# Shaping a minibinder against a bacterial four-helix bundle

The target is a four-helix bundle protein from bacteria. Its binding site is a helical surface where nonpolar and aromatic side chains lie among glutamates and arginines. The binder is a 94-residue minibinder.

Target sequence: MRVWSGGVALAEAVYAATRTFPEDERFGLTSQLRRAAVSIPSNIAEGWGRGSRADYRRFVIVARGSLYEVETQLLLSHRFGFLAQEAYADLRNQTQALSRQLQAMVRSLSASPQSP

Starting binder: SDFDPKNIDENVDKAIEETKKGLPPADLKALQKIAAKLKKAYKESPEKALEFLEKAFAEAGGSDELQILTKFLAGKALGNENFAKFSEFADSQQ

In silico complex, binder last:
């Protein structure tokens, strides 16, 4: 479950980075960014427990949507001055690596099984 | 997250509202133009919206910010299968 572990690691990094966000953002960007980050490994885990490849694939695609939300909220956090350039670049790299893992997983779940 | 065809205009408008304070004026104008065309494309069909977003993403090459924002709009506007197609297209542009 490497993609799940990557999702957990991203969520941990988001929690660490958002601890220094302004208190005014507690129910704004801090909450929204943490929620989006946690939903990535949560959707992967739920899809893993499903009884079909089509259901699993659908949950992995939802996780990709959550990753795009994280990317946007990181960009906004950087633009608002909450994330320094170095911290933003590190998190951006993590989101890009996870994006490649999620796409590989979608491709694997889209491939035809050995029998129809 | 929650896809509902009746709410596409509202989802797109909310996405713009969430991002507008963080954008330089030129980037905001570009995003608003993309959003307006996306709404028009969706009225024709969900497939036209997909085609438009793929073109918008490709044209945003050279601007990491516009590419991030276009992906965000795609997540708000497309249903699960069309979003999967968009995401595969976006990866192919790297």
């Amino acid at each position: 479950m490497r993609v799940w572990s990557g999702g957990v690691a991203l969520a941990e990094a988001v929690y660490a980075a958002t601890r220094t966000f302004p208190e005014d953002e507690r129910f704004g960007l801090t909450s929204q960014l943490r929620r989006a980050a946690v939903s990535i490994p949560s959707n992967i885990a739920e899809g893993w427990g499903r009884g079909s490849r089509a259901d699993y694939r659908r949950f992995v695609i939802v996780a990709r949507g959550s990753l795009y939300e994280v990317e946007t909220q990181l960009l906004l956090s950087h633009r608002f001055g909450f994330l320094a350039q170095e911290a933003y670049a590190d998190l951006r790299n993590q989101t890009q690596a996870l994006s490649r893992q999620l796409q590989a997983m979608v491709r694997s779940l889209s491939a035809s099984p050995q029998s129809p | 997250s929650d896809f509902d065809p009746k709410n596409i205009d509202e989802n797109v408008d909310k996405a713009i509202e969430e991002t507008k304070k963080g954008l330089p004026p030129a980037d905001l104008k570009a995003l608003q133009k993309i959003a307006a065309k996306l709404k028009k494309a969706y009225k024709e069909s969900p497939e036209k919206a997909l085609e438009f977003l793929e073109k918008a993403f490709a044209e945003a090459g050279g601007s990491d910010e516009l590419q991030i924002l276009t992906k965000f709009l795609a997540g708000k506007a497309l249903g699960n299968e069309n979003f999967a197609k968009f995401s595969e297209f976006a990866d192919s542009q790297q």

All structures and binding outcomes here are computed, not measured. Each variant is compared with the template, the best design up to that point. Swaps always refer to binder residues.

## Helices 4 and 5 and the neighbouring helix 1

What do K71R and K76Y, both in helix 4, do?

Result: The pair is predicted to be strongly deleterious. In the template, binder K71 lies against target Y68 and forms a salt bridge with target E71, despite the like charge of target R92 nearby. Binder K76 pairs with target E69. The variant has no reliable docked pose, and either swap could be responsible.

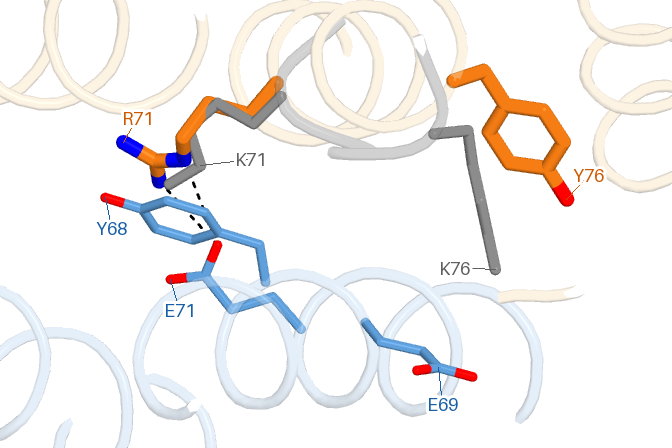
K71R and K76Y near target Y68, E69 and E71, with old side chains gray, new ones orange and target residues blue. Only one of the repeated predictions is pictured each time, with dashes for its possible hydrogen bonds; the discussion ignores those that don't recur across predictions.

How does E18D in helix 1 fare?

Result: It is predicted to be neutral. Both acids only graze target L76, so shortening the side chain probably costs little.

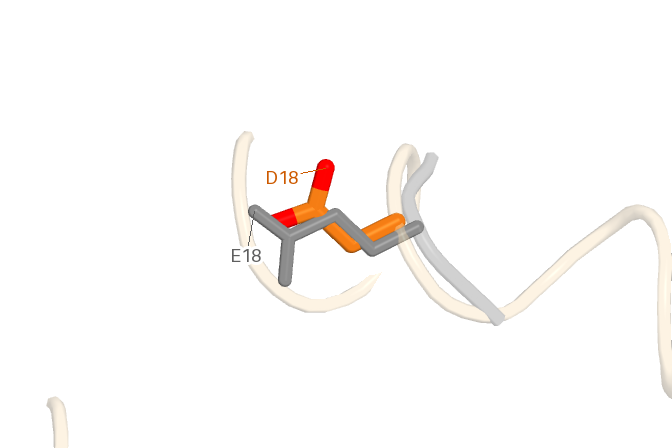
E18D, with no target residue close enough to be drawn.

What follows from K71L, N80A and E88K together?

Result: Computed binding drops sharply. The swaps remove the charge that pairs with target E71, trim an asparagine that meets target I61 and hydrogen-bonds to the backbone of target R58, and put a positive charge near target R107. Any of these could explain why no dependable pose emerges.

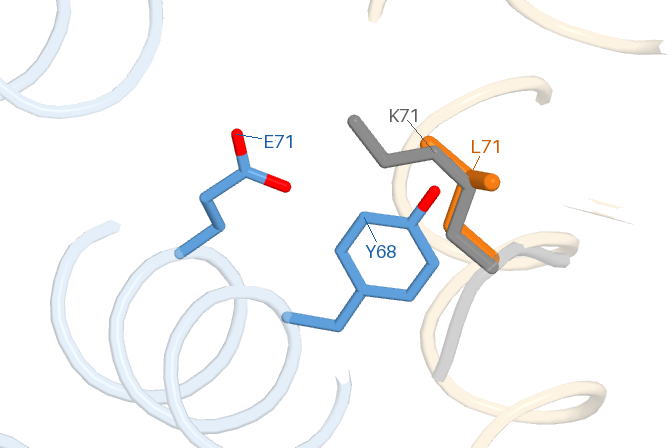
K71L with target Y68 and E71, the variant laid onto the earlier pose.

What about G22Q, L69N and F83M, across helices 1, 4 and 5?

Result: This variant is predicted to bind far more weakly. Binder Q22 gains packing on target L76 and F80, while binder N69 loses the leucine's faint touch on target T72. Binder F83 spans target I61, R64, G65 and Y68, whereas methionine keeps only I61 and Y68. That reduced coverage may contribute.

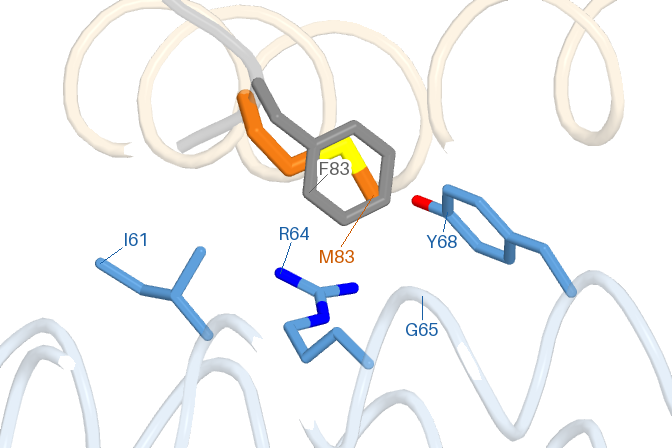
F83M beside target I61, R64, G65 and Y68.

What does F83S do alone?

Result: It is predicted to impair binding severely. Serine makes no lasting target contact. Binder N80 also loses its backbone hydrogen bond to target R58, and binder F86 leaves target Y68. The ring appears to anchor helix 5 by covering the space over target G65, which has no side chain.

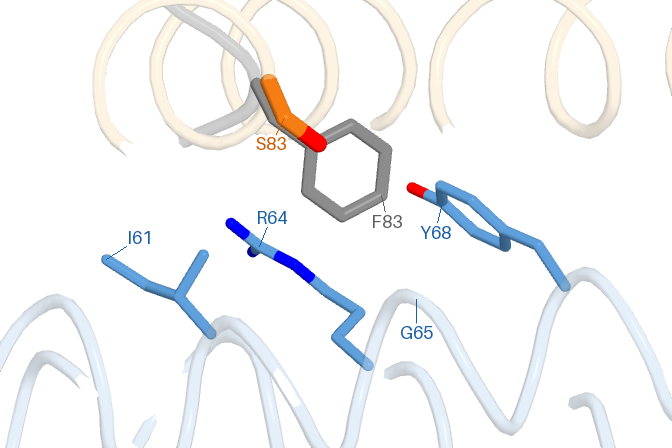
F83S with target I61, R64, G65 and Y68.

And K71L alone?

Result: Computed binding falls steeply, leaving no trustworthy pose. Leucine could offer a nonpolar surface to target Y68 but cannot pair with target E71. Lysine's combination of a hydrocarbon stem and a charged tip seems important here.

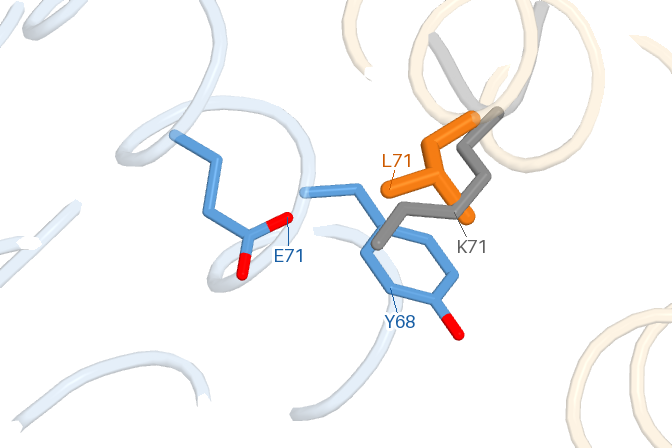
K71L next to target Y68 and E71.

## Helix 1 and the middle of the interface

What is the effect of G22E in helix 1?

Result: The swap is predicted to be deleterious. Glycine only brushes target L76, R79 and F80. Glutamate reaches target L29 and F80 but brings its charge close to target E25, so repulsion or added bulk may outweigh the packing.

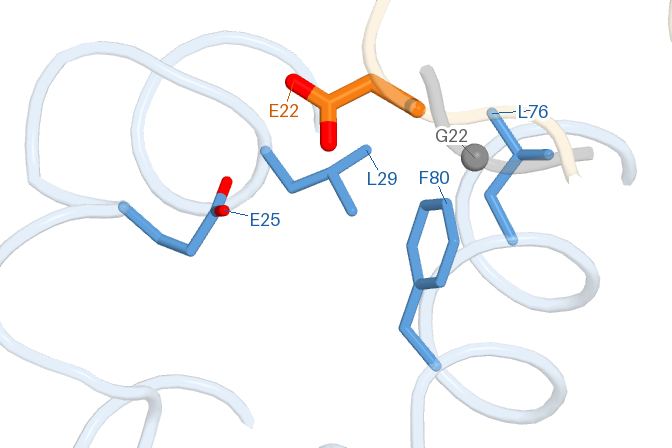
G22E with target E25, L29, L76 and F80, the old binder laid onto the new pose.

What is the effect of G75M in helix 4?

Result: It is predicted to improve binding, and this variant becomes the template. Glycine makes no stable contact, whereas methionine rests on target G65, Y68 and E69. Filling this space apparently outweighs the loss of binder K76's salt bridge to target E69 and of the hydrogen bonds from binder N80 and S87 to target R58 and Y68.

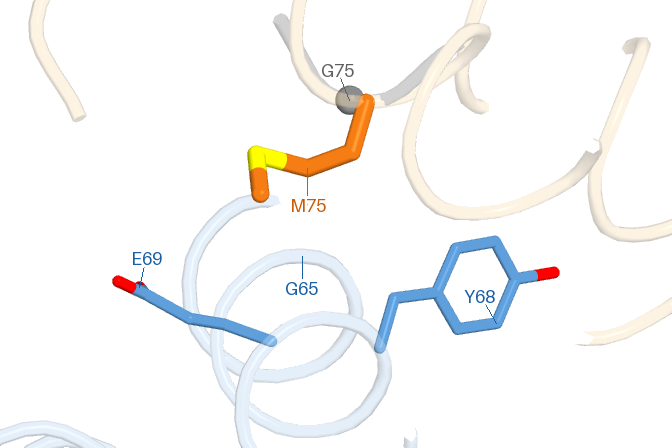
G75M among target G65, Y68 and E69.

How does G22W fare?

Result: Predicted binding is much weaker. Tryptophan packs against target L76 and F80, but binder K21 loses target F80 and binder F72 loses target E69. The large ring may displace its neighbours.

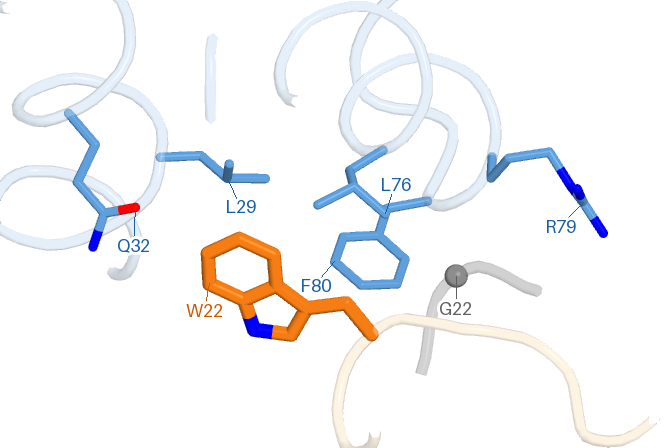
G22W near target L29, Q32, L76, R79 and F80.

What do F83M and A84S in helix 5 do?

Result: Computed binding goes down. Binder S84 keeps alanine's contact with target I61 and adds a hydrogen bond to target R57. Binder M83, however, retains only target Y68 from the patch that phenylalanine covers. Losing the ring is the likelier cause, given F83S.

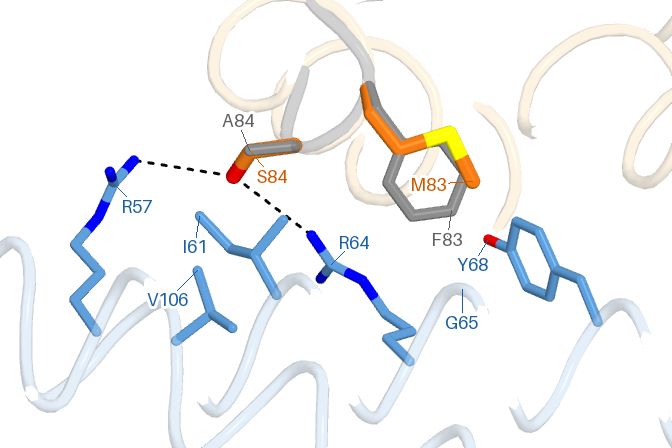
F83M and A84S with target R57, I61, R64, G65 and Y68.

## The charged contacts and the rim

What happens with P24D, K71Y and E81Q?

Result: The combination is predicted to be highly deleterious. In the template, binder P24 leans on target R79 from a loop, and binder E81 pairs with target R57. Glutamine gives up that ion pair, and tyrosine gives up the one with target E71. No convincing pose remains to show which change matters most.

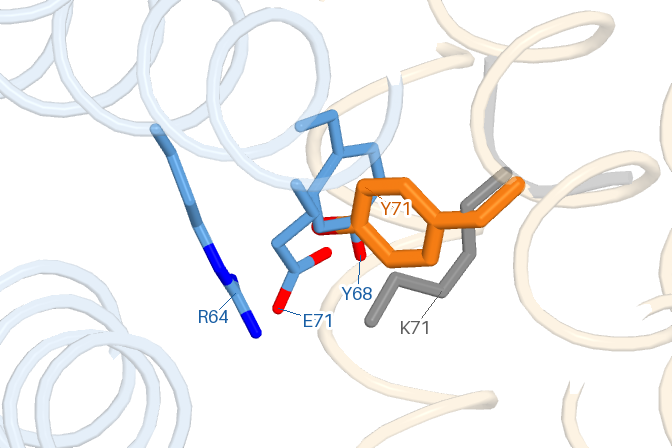
K71Y with target R64, Y68 and E71, the variant laid onto the earlier pose.

What about G22A with S87D?

Result: Computed binding is essentially unchanged, and the template stays. Binder A22 touches target L76 and F80 and makes a backbone hydrogen bond with target R79. In helix 5, binder D87 trades serine's hydrogen bonds to target R64 for a salt bridge, and hydrogen-bonds to target Y68. Losses elsewhere, including binder E81's pairing with target R57, may cancel these gains.

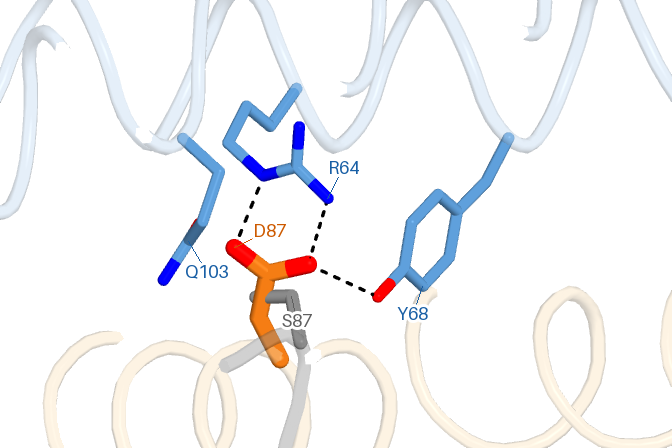
S87D beside target R64, Y68 and Q103.

How do K21V, K71R and A84K fare together?

Result: They are predicted to impair binding greatly. The swaps shorten a lysine that lies on target F80 and put a long, charged side chain against target I61. Arginine keeps the charge at binder position 71, yet again no reliable pose forms. Its broader tip may fit poorly near target R92, though the accompanying swaps leave this uncertain.

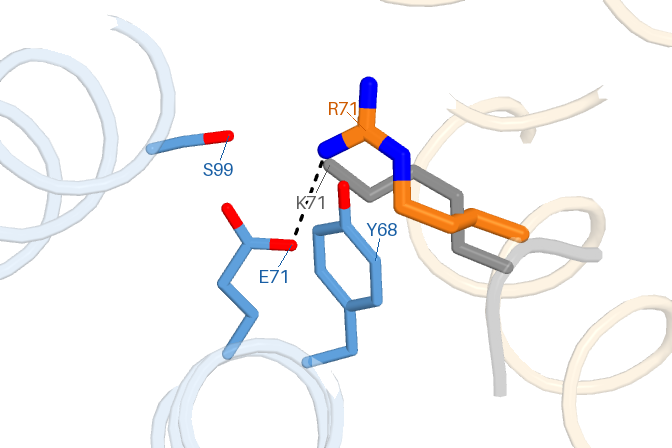
K71R near target Y68, E71 and S99.

What do K71Y and E81Q do without P24D?

Result: Predicted binding is again far weaker, with no credible pose. The damage therefore does not require P24D. The pairings with target E71 and R57 both lose their binder charge, and the K71L result makes the lysine the stronger suspect.

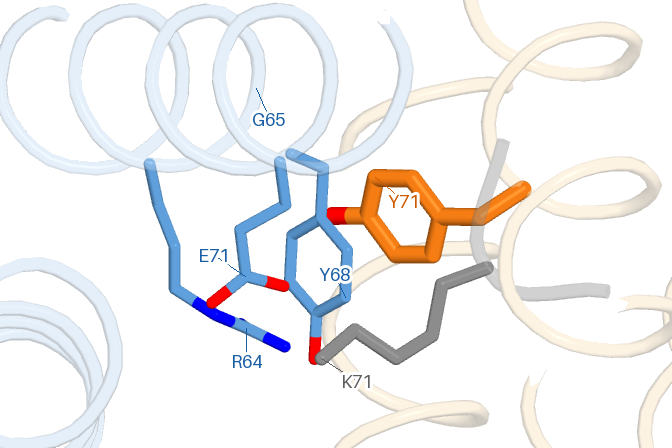
K71Y with target R64, G65, Y68 and E71.

## Around target L75, L76 and I61

What comes of L23W, in the loop after helix 1, with L69M in helix 4?

Result: The variant is predicted to bind more weakly. Binder L23 just reaches target R79, while tryptophan settles on target L75 and L76. Binder M69 loses leucine's hold on target L75, and helix 5 loses contacts with target R57 and I61. The added bulk may shift how the binder sits.

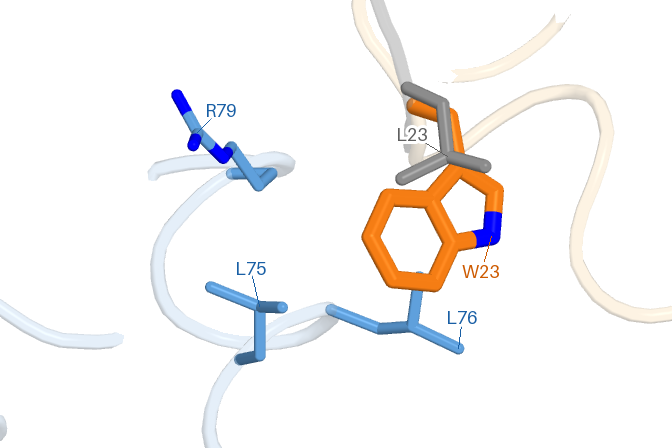
L23W against target L75, L76 and R79.

What do T19N in helix 1 and A84M in helix 5 do?

Result: Together they are predicted to be deleterious. Threonine packs on target L76, but the more polar asparagine only skims it and target T72. Methionine, like alanine, contacts target I61 and gains no new partner. Poorer packing on the leucine is a plausible cause, though neither swap is isolated.

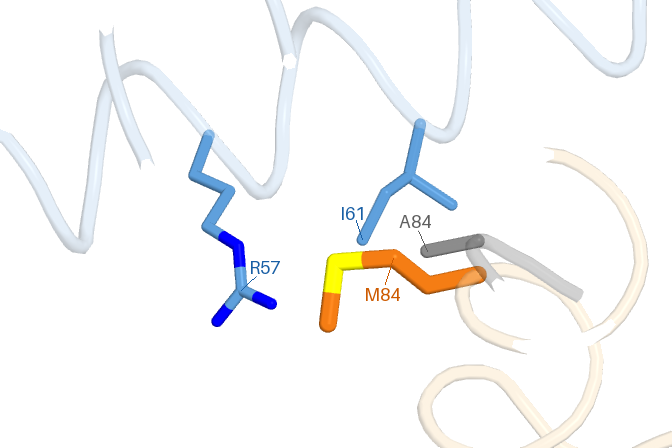
A84M beside target R57 and I61.

What do F3Y, near the N-terminus, and T19V do?

Result: Computed binding goes up, and both swaps enter the template. Neither ring at binder position 3 keeps contact with the target. Valine packs on target L76 as threonine does, with a methyl in place of the hydroxyl, which may suit a leucine better. The contacts do not otherwise explain the gain, and the credit belongs to the pair.

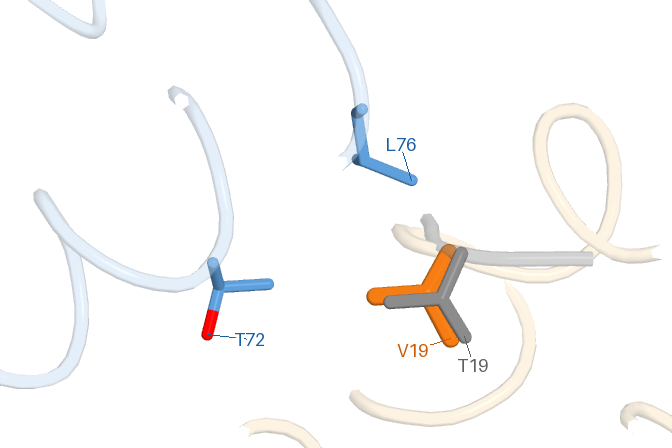
T19V with target T72 and L76.

How do T70I in helix 4 and N80F and Q93L in helix 5 fare?

Result: The set is predicted to be beneficial, and all three swaps are carried forward. Binder N80 by now only grazes target R58 and I61, whereas phenylalanine packs against both. Contacts with target Y68 rearrange, as binder S87 and D91 engage it and binder M75 and F86 leave. The new ring is a plausible contributor, but binder positions 70 and 93, which stay clear of the target, could act through the fold.

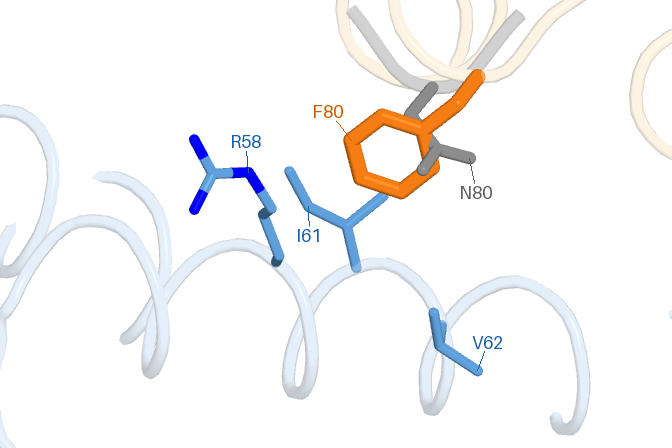
N80F near target R58, I61 and V62.

What does D27N in helix 2 do?

Result: Predicted binding stays about level, so the template is kept. Aspartate only marginally approaches target R79 and asparagine makes no lasting contact, suggesting that this charge contributes little.

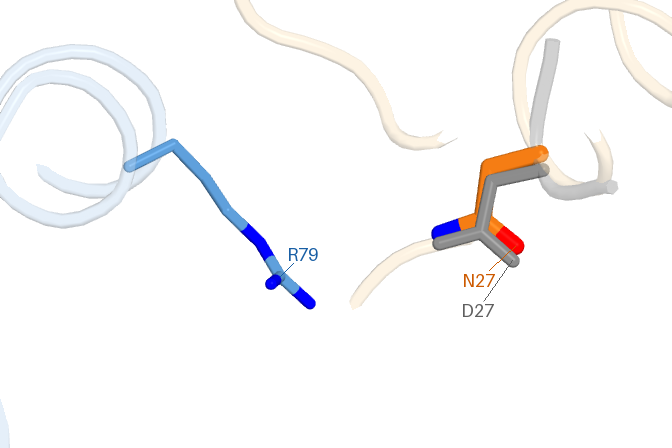
D27N with target R79.

## What this target wants from a binder

The best design carries F3Y, T19V, T70I, G75M, N80F and Q93L. It is predicted to bind far more tightly than the starting design, with a confidently modelled interface.

Final binder: SDYDPKNIDENVDKAIEEVKKGLPPADLKALQKIAAKLKKAYKESPEKALEFLEKAFAEAGGSDELQILIKFLAMKALGFENFAKFSEFADSLQ

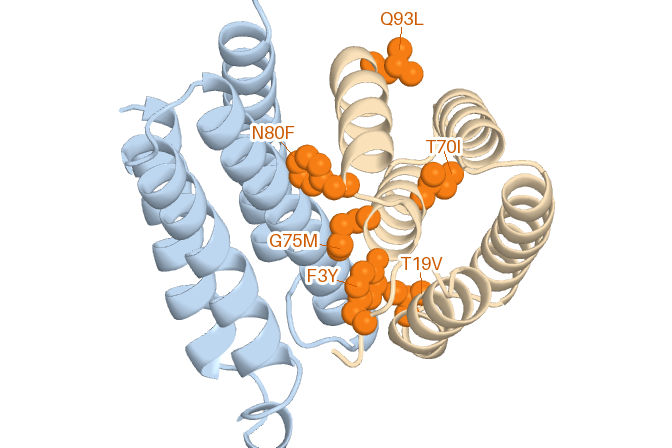
The final complex, with the target pale blue, the binder pale orange and side chains that differ from the start as orange spheres.

The predictions favor an interface carried by helices 4 and 5. Binder position 71 wants lysine, lying along target Y68 and pairing with target E71; every variant that replaces it loses its pose. Position 83 wants phenylalanine over target I61, G65 and Y68, and position 75 benefits from methionine over target G65 and E69. With less certainty, the predictions also favor binder F80 against target R58 and I61, and binder V19 against target L76.

Around this centre, binder I68 and F72 cover target T72, and binder L69 meets target L75. Binder acids D64, E65, E88 and D91 pair with target R92, R79, R107 and R64, respectively, although none is tested alone.

The predictions argue against replacing binder K71 or F83, and against anything larger than alanine at binder position 22. Extra contacts alone are a poor guide: added bulk appears to help in the space beside target G65, whereas tryptophans near target L76 come with lost contacts elsewhere and weaker computed binding.